Biochemist: The target is the toxin CcdB from Sphingomonadales: MAQFDVFRLDADTMVVDVQSDFHEGLRSRLTVPVQEVDVAGHRAKTRLNPIVVMNGQNFVVMTEWAASVPDGLLRQPVGSLADHRDVIIGAFDMLLTGF

The starting minibinder is: PSKEETKEQFIAIFYVNKRIIIDLYIKFNPIGSEDAFSFEELIDSIRQNKKFIMTLIRLVDEQ

Structural biologist: Every structure and binding outcome here comes from computation rather than experiment.

Biochemist: Is I13S likely to hurt the interaction with the target?

Structural biologist: No, the predicted interaction stays about the same. In the binder's first helix, I13 rests against target A67, whereas the smaller, polar serine finds no steady partner. That hydrophobic contact seems dispensable on its own. The starting design remains the parent.

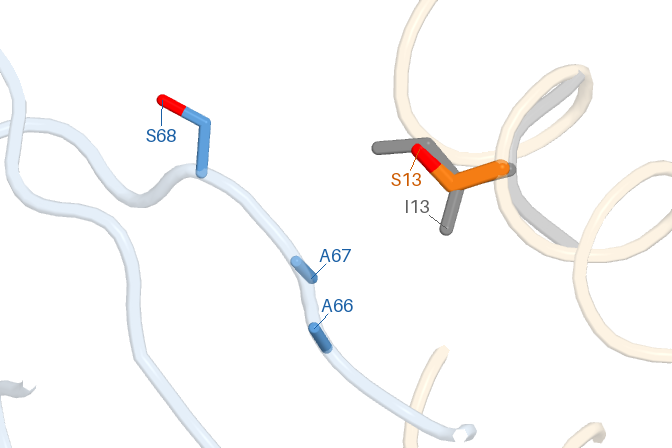
I13S near target A66, A67 and S68, with the old side chain gray, the new one orange and target residues blue. Here and below, any dashes link polar atoms that lie close in one sampled model; only those that persist from model to model count as bonds in the text.

Biochemist: Does N17W+L24G+T55H improve recognition of the target?

Structural biologist: No, predicted recognition worsens sharply. In the parent's first helix, N17 lies against target W65 and L24 against target L48 and E64, while T55 in the second helix meets target T13. The candidate cannot be placed reliably. Larger rings may crowd the interface and glycine may loosen the helix, but their effects can't be separated.

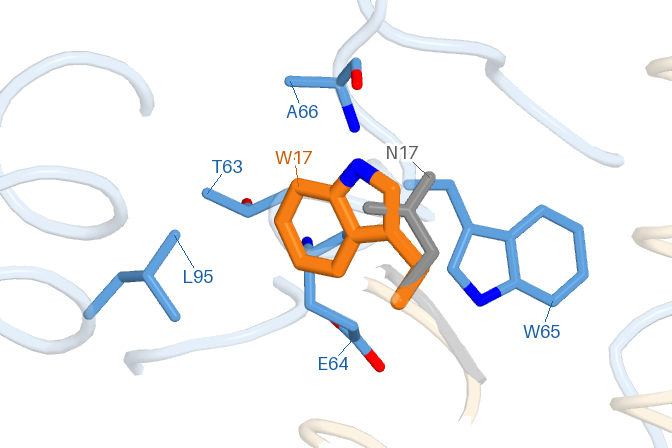
N17W laid onto the parent's pose, near target T63, E64, W65, A66 and L95.

Biochemist: Is the I31L candidate a stronger or weaker binder than the parent?

Structural biologist: A stronger one, by prediction, and it becomes the parent. Neither side chain at this first-helix position holds a target contact. Elsewhere, binder F10 gains packing on target P70, and binder S45 gains a hydrogen bond to target W65 as binder I21 leaves that ring. Leucine suits helices better than isoleucine, so it may subtly reseat the binder.

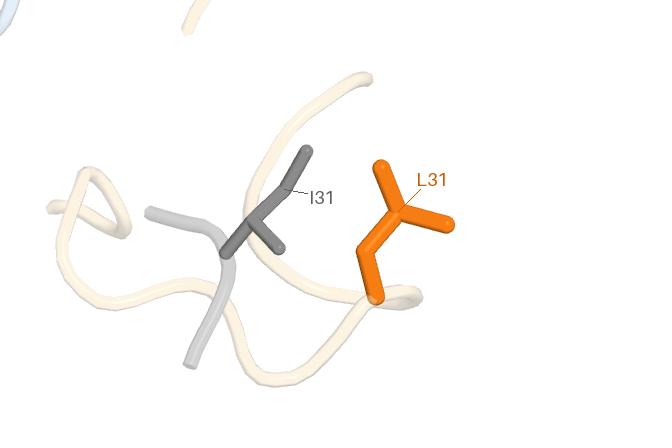
I31L, with the old binder laid onto the new pose and no target residue close enough to draw.

Biochemist: Would F52N+V60A+Q63L harm the interaction?

Structural biologist: Yes, it is predicted to, so the parent stays. F52, in the binder's second helix, covers target T13, V15, P33 and A67; asparagine only grazes T13 and P33. Nearby, binder V60 brushes target P70 and L73, and alanine brushes just L73. At the binder's tail, leucine keeps Q63's packing on target L73 but cannot make its hydrogen bond to the target G72 backbone. Uncovering the largely nonpolar patch is a plausible cause, though not an isolated one.

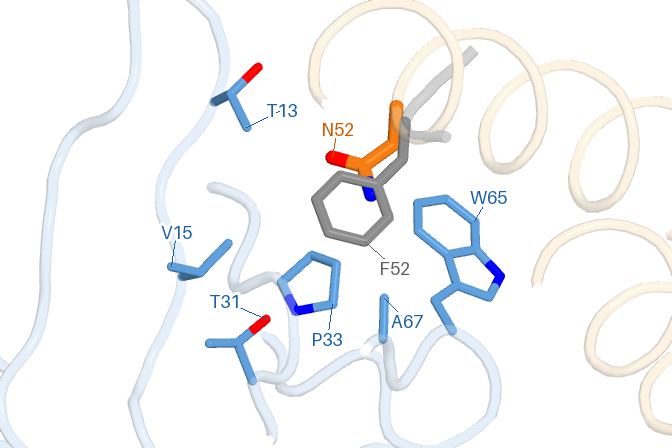
F52N among target T13, V15, T31, P33, W65 and A67.

Biochemist: Does T6Y+L56Q+Q63M give better recognition?

Structural biologist: No, recognition is predicted to be far worse, with no dependable pose. In the parent, first-helix T6 sits on target P70, second-helix L56 on target V69, and Q63 bonds to the target G72 backbone. A polar glutamine against valine, a bulky tyrosine and the loss of a hydrogen-bonding side chain could each contribute.

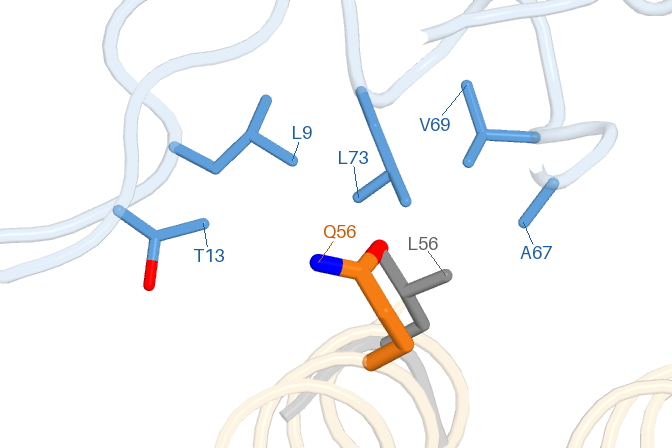
L56Q near target L9, T13, A67, V69 and L73.

Biochemist: Which describes N17I+F37L+E41K, stronger or weaker than the parent?

Structural biologist: Much weaker in the prediction, and its placement is uncertain. The parent's N17 packs on target W65 and hydrogen-bonds to the target A66 backbone, which isoleucine's side chain cannot do. Binder F37, in the connecting loop, and E41, in the second helix, both skim target R43, so lysine could also bring repulsion. No single mutation can be blamed.

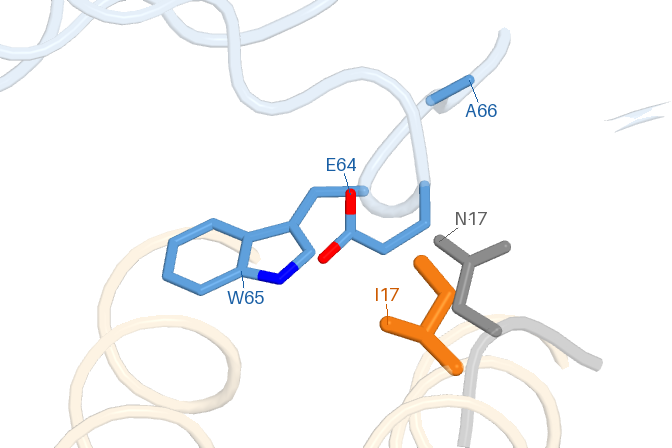
N17I beside target E64, W65 and A66.

Biochemist: Is F37G likely to impair the interaction?

Structural biologist: Yes, the model expects it to, and the parent stands. Binder F37 only brushes target R43, and glycine has no steady contact. Yet binder F10 also loses target P70, and binder S45 loses its bond to target W65. I infer that the ring helps hold the loop in shape, whereas glycine makes it more flexible.

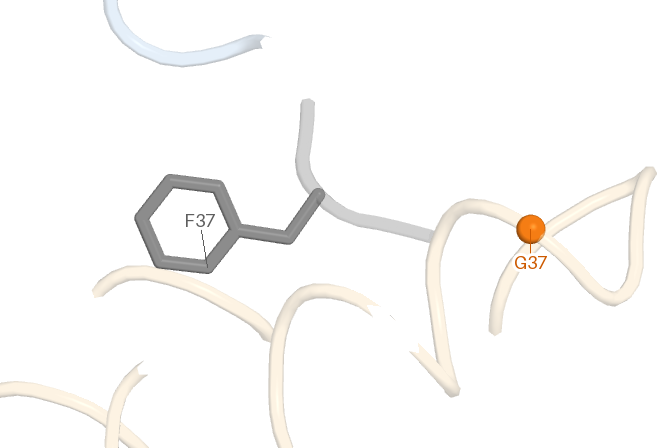
F37G, with the old binder laid onto the new pose and no target residue near enough to show.

Biochemist: Does N17D+I20P+F52W improve recognition?

Structural biologist: No, computed recognition falls steeply, leaving no trustworthy pose. Aspartate puts a charge where binder N17 meets target W65 and A66. Binder I20 only skims target E64 and L95, but proline there could break the first helix. Tryptophan may be too large for F52's seat on target T13, V15, P33 and A67. Any of these might be responsible.

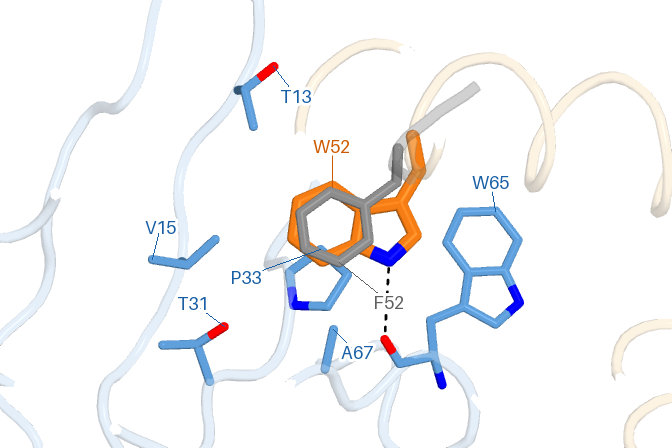
F52W among target T13, V15, T31, P33, W65 and A67.

Biochemist: Is Q48G stronger or weaker than the parent?

Structural biologist: It is predicted to be stronger, and becomes the new parent. In the second helix, binder Q48 hydrogen-bonds to target Q35 and leans on target W65; glycine hardly reaches W65. Binder F10 also loses target P70. These losses don't explain the gain, although less bulk beside the tryptophan might ease the fit.

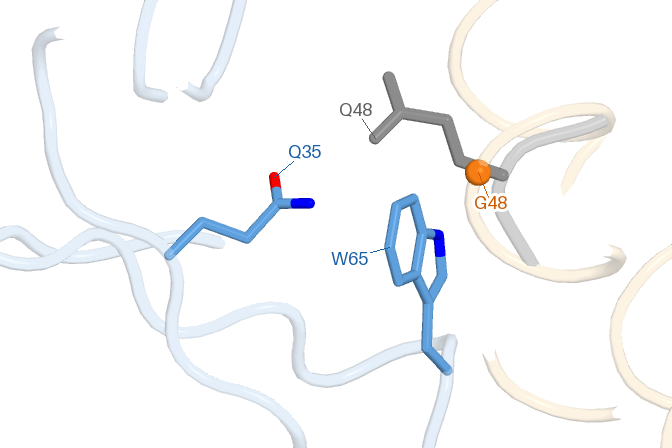
Q48G beside target Q35 and W65.

Biochemist: Would F37Y hurt the interaction?

Structural biologist: No, the predicted interaction is about the same, so the parent is kept. Binder F37 has no steady target contact in this parent, while tyrosine adds a hydrogen bond to target E64. Such a bond may merely replace bonds to water. Tolerance of tyrosine, unlike glycine, fits a structural role for the ring.

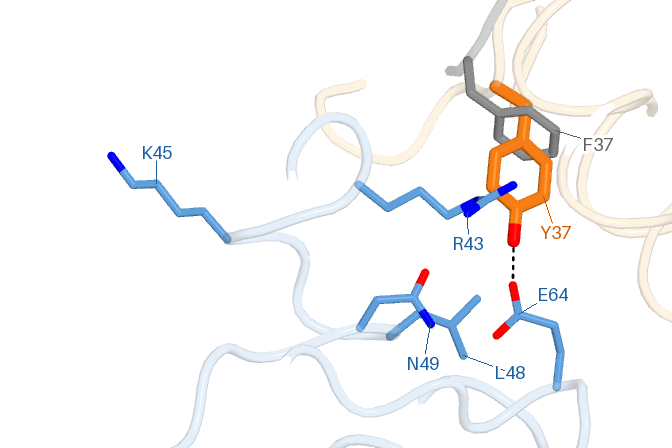
F37Y near target R43, K45, L48, N49 and E64.

Biochemist: Does F52D give better recognition?

Structural biologist: No, predicted recognition is far worse, and no reliable pose emerges. The binder's phenylalanine covers target T13, V15, P33 and A67. Aspartate would remove that cover and put a charge against a mostly nonpolar surface. This single mutation shows how much the position matters, and the asparagine and tryptophan candidates are consistent with a need for both hydrophobicity and the proper size.

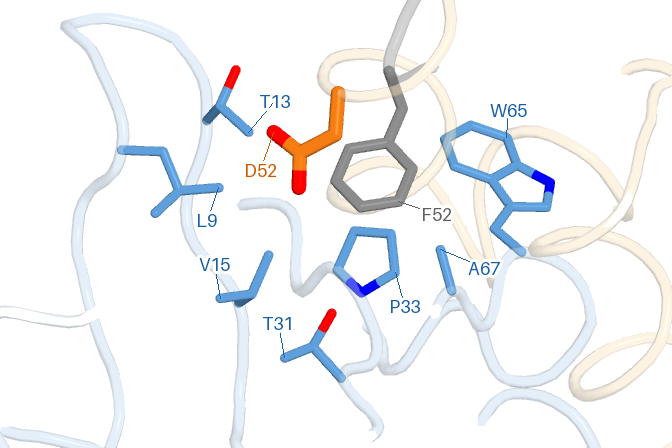
F52D laid onto the parent's pose, near target L9, T13, V15, T31, P33, W65 and A67.

Biochemist: Which is E8Q+P30E+D35E, a stronger binder or a weaker one?

Structural biologist: A stronger one, as modelled, and it takes over as the parent. Binder positions 8 and 30, in the first helix, hold no target contact before or after. In the loop, D35 only grazes target R47 and M94. Glutamate, one carbon longer, hydrogen-bonds to target T46 and the backbone of R47 and L48, and packs on T46, R47 and M94. That reach is the likeliest explanation, though the other mutations, including removal of a helical proline, may contribute.

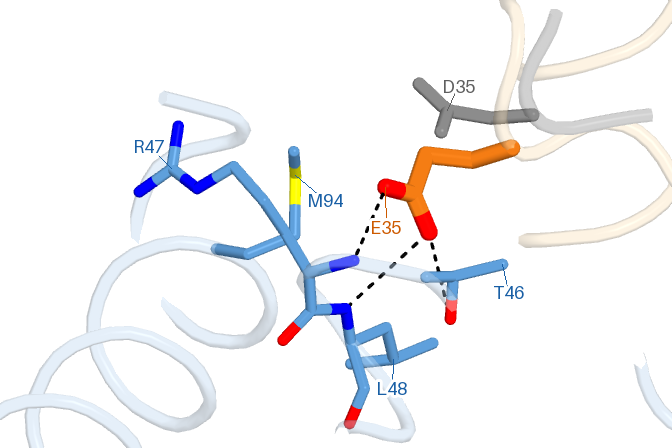
D35E beside target T46, R47, L48 and M94.

Biochemist: Is F28W+I43L+S45D likely to damage the interaction?

Structural biologist: Yes, it is expected to, and the parent stays. In the first helix, tryptophan keeps F28's contact with target M94 and adds target L48. In the second, position 43 stays off the interface, while aspartate trades S45's bond to target W65 for a hydrogen bond to target H42 and a salt bridge with target R43. It also approaches the like-charged target E64, and binder E35 loses part of its hold on target R47 and L48. Those costs may outweigh the additions.

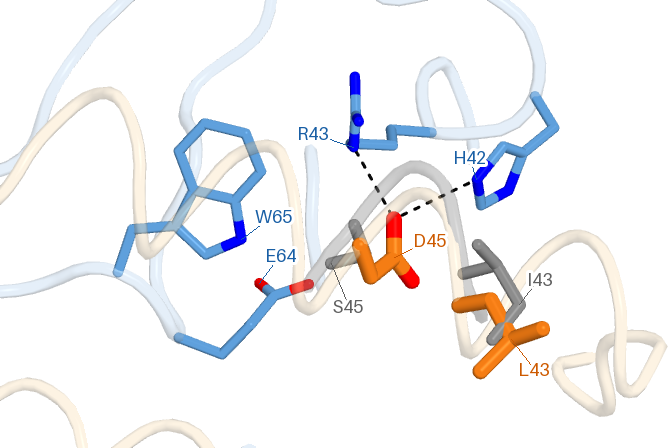
S45D and I43L, with target H42, R43, E64 and W65.

Biochemist: Does T6M+N49W+L59E improve recognition?

Structural biologist: No, predicted recognition worsens. Binder position 6 still meets target P70, and position 49, in the second helix, still meets target W65. Farther along that helix, L59 packs on target L9 and L73; glutamate loses L9 and sits near the negative target D10. Binder I13, N17 and E35 also shed packing. Repulsion is a reasonable suspect, but it isn't tested alone.

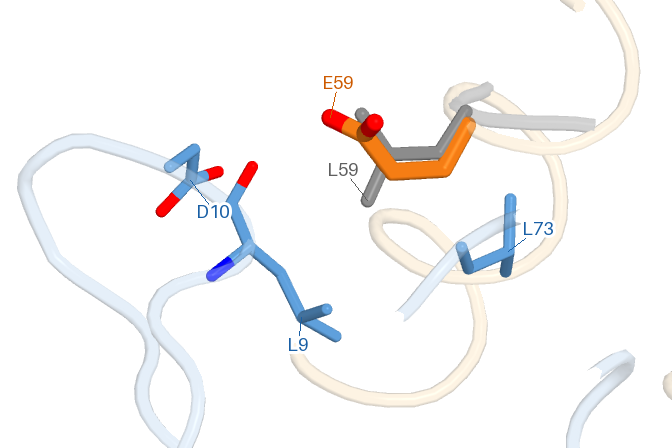
L59E near target L9, D10 and L73.

Biochemist: Is S45D by itself stronger or weaker than the parent?

Structural biologist: Weaker, according to the prediction. The binder's aspartate again gives up the bond to target W65, engages target H42 and R43, and lies close to target E64. Binder E35 loses packing on target R47 and M94 and its bond to the L48 backbone. This mutation alone is enough to set the design back, perhaps because the new charge pulls the binder away from a better arrangement.

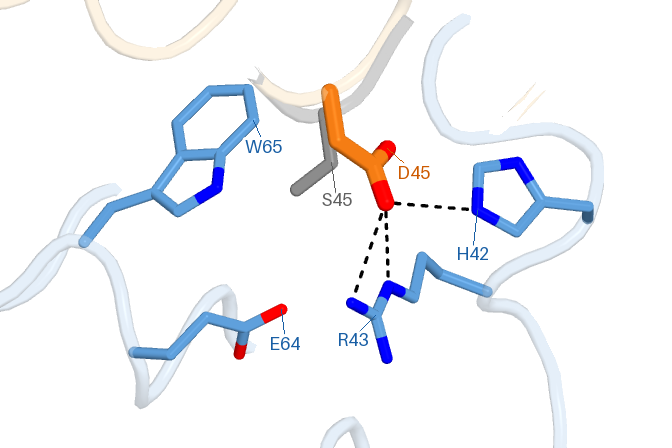
S45D with target H42, R43, E64 and W65.

Biochemist: Would E41D+N49Y+L59M hurt the interaction?

Structural biologist: Yes, the predicted loss is large. Locally, these second-helix mutations look mild: aspartate keeps target H42 and adds a hydrogen bond to it, tyrosine stays on target W65, and methionine stays on target L9 and L73. In the first helix, however, binder T6, F10 and I13 lose target P70, V69 and A67. That suggests the helix shifts, though the contacts don't reveal which mutation is responsible.

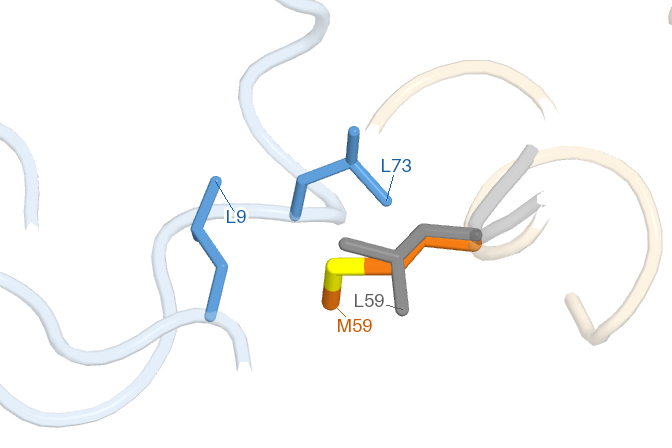
L59M beside target L9 and L73.

Biochemist: Which design comes out best overall?

Structural biologist: The parent carrying E8Q+P30E+I31L+D35E+Q48G. It has a confidently modelled interface and is predicted to bind far better than the start.

Its sequence is: PSKEETKQQFIAIFYVNKRIIIDLYIKFNELGSEEAFSFEELIDSIRGNKKFIMTLIRLVDEQ

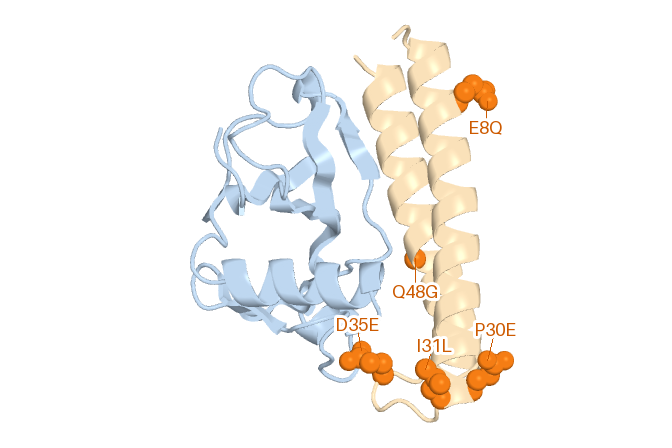
The final complex, with the target pale blue, the binder pale orange and side chains that differ from the start as orange spheres.

Biochemist: What does this target want from a binder?

Structural biologist: The predictions favor phenylalanine at binder position 52, over target T13, V15 and P33, flanked by nonpolar F10, L56 and L59 against target V69, L9 and L73. Around target W65, they favor neutral, polar N17 and S45, with glycine at 48. In the loop, they favor glutamate at 35, reaching target T46 to L48, and an aromatic ring at 37. Binder R58 pairs with target D10 throughout the start and finish, but is never varied. Support for positions 10, 17, 35, 56 and 59 rests on contacts or combined mutations, so it is less certain.

The clearest things to avoid are aspartate at binder positions 52 and 45 and glycine at 37; an acid at 59 and large rings at 49 are also suspect. An added hydrogen bond or salt bridge is no guarantee of better predicted binding, especially when it disturbs contacts elsewhere.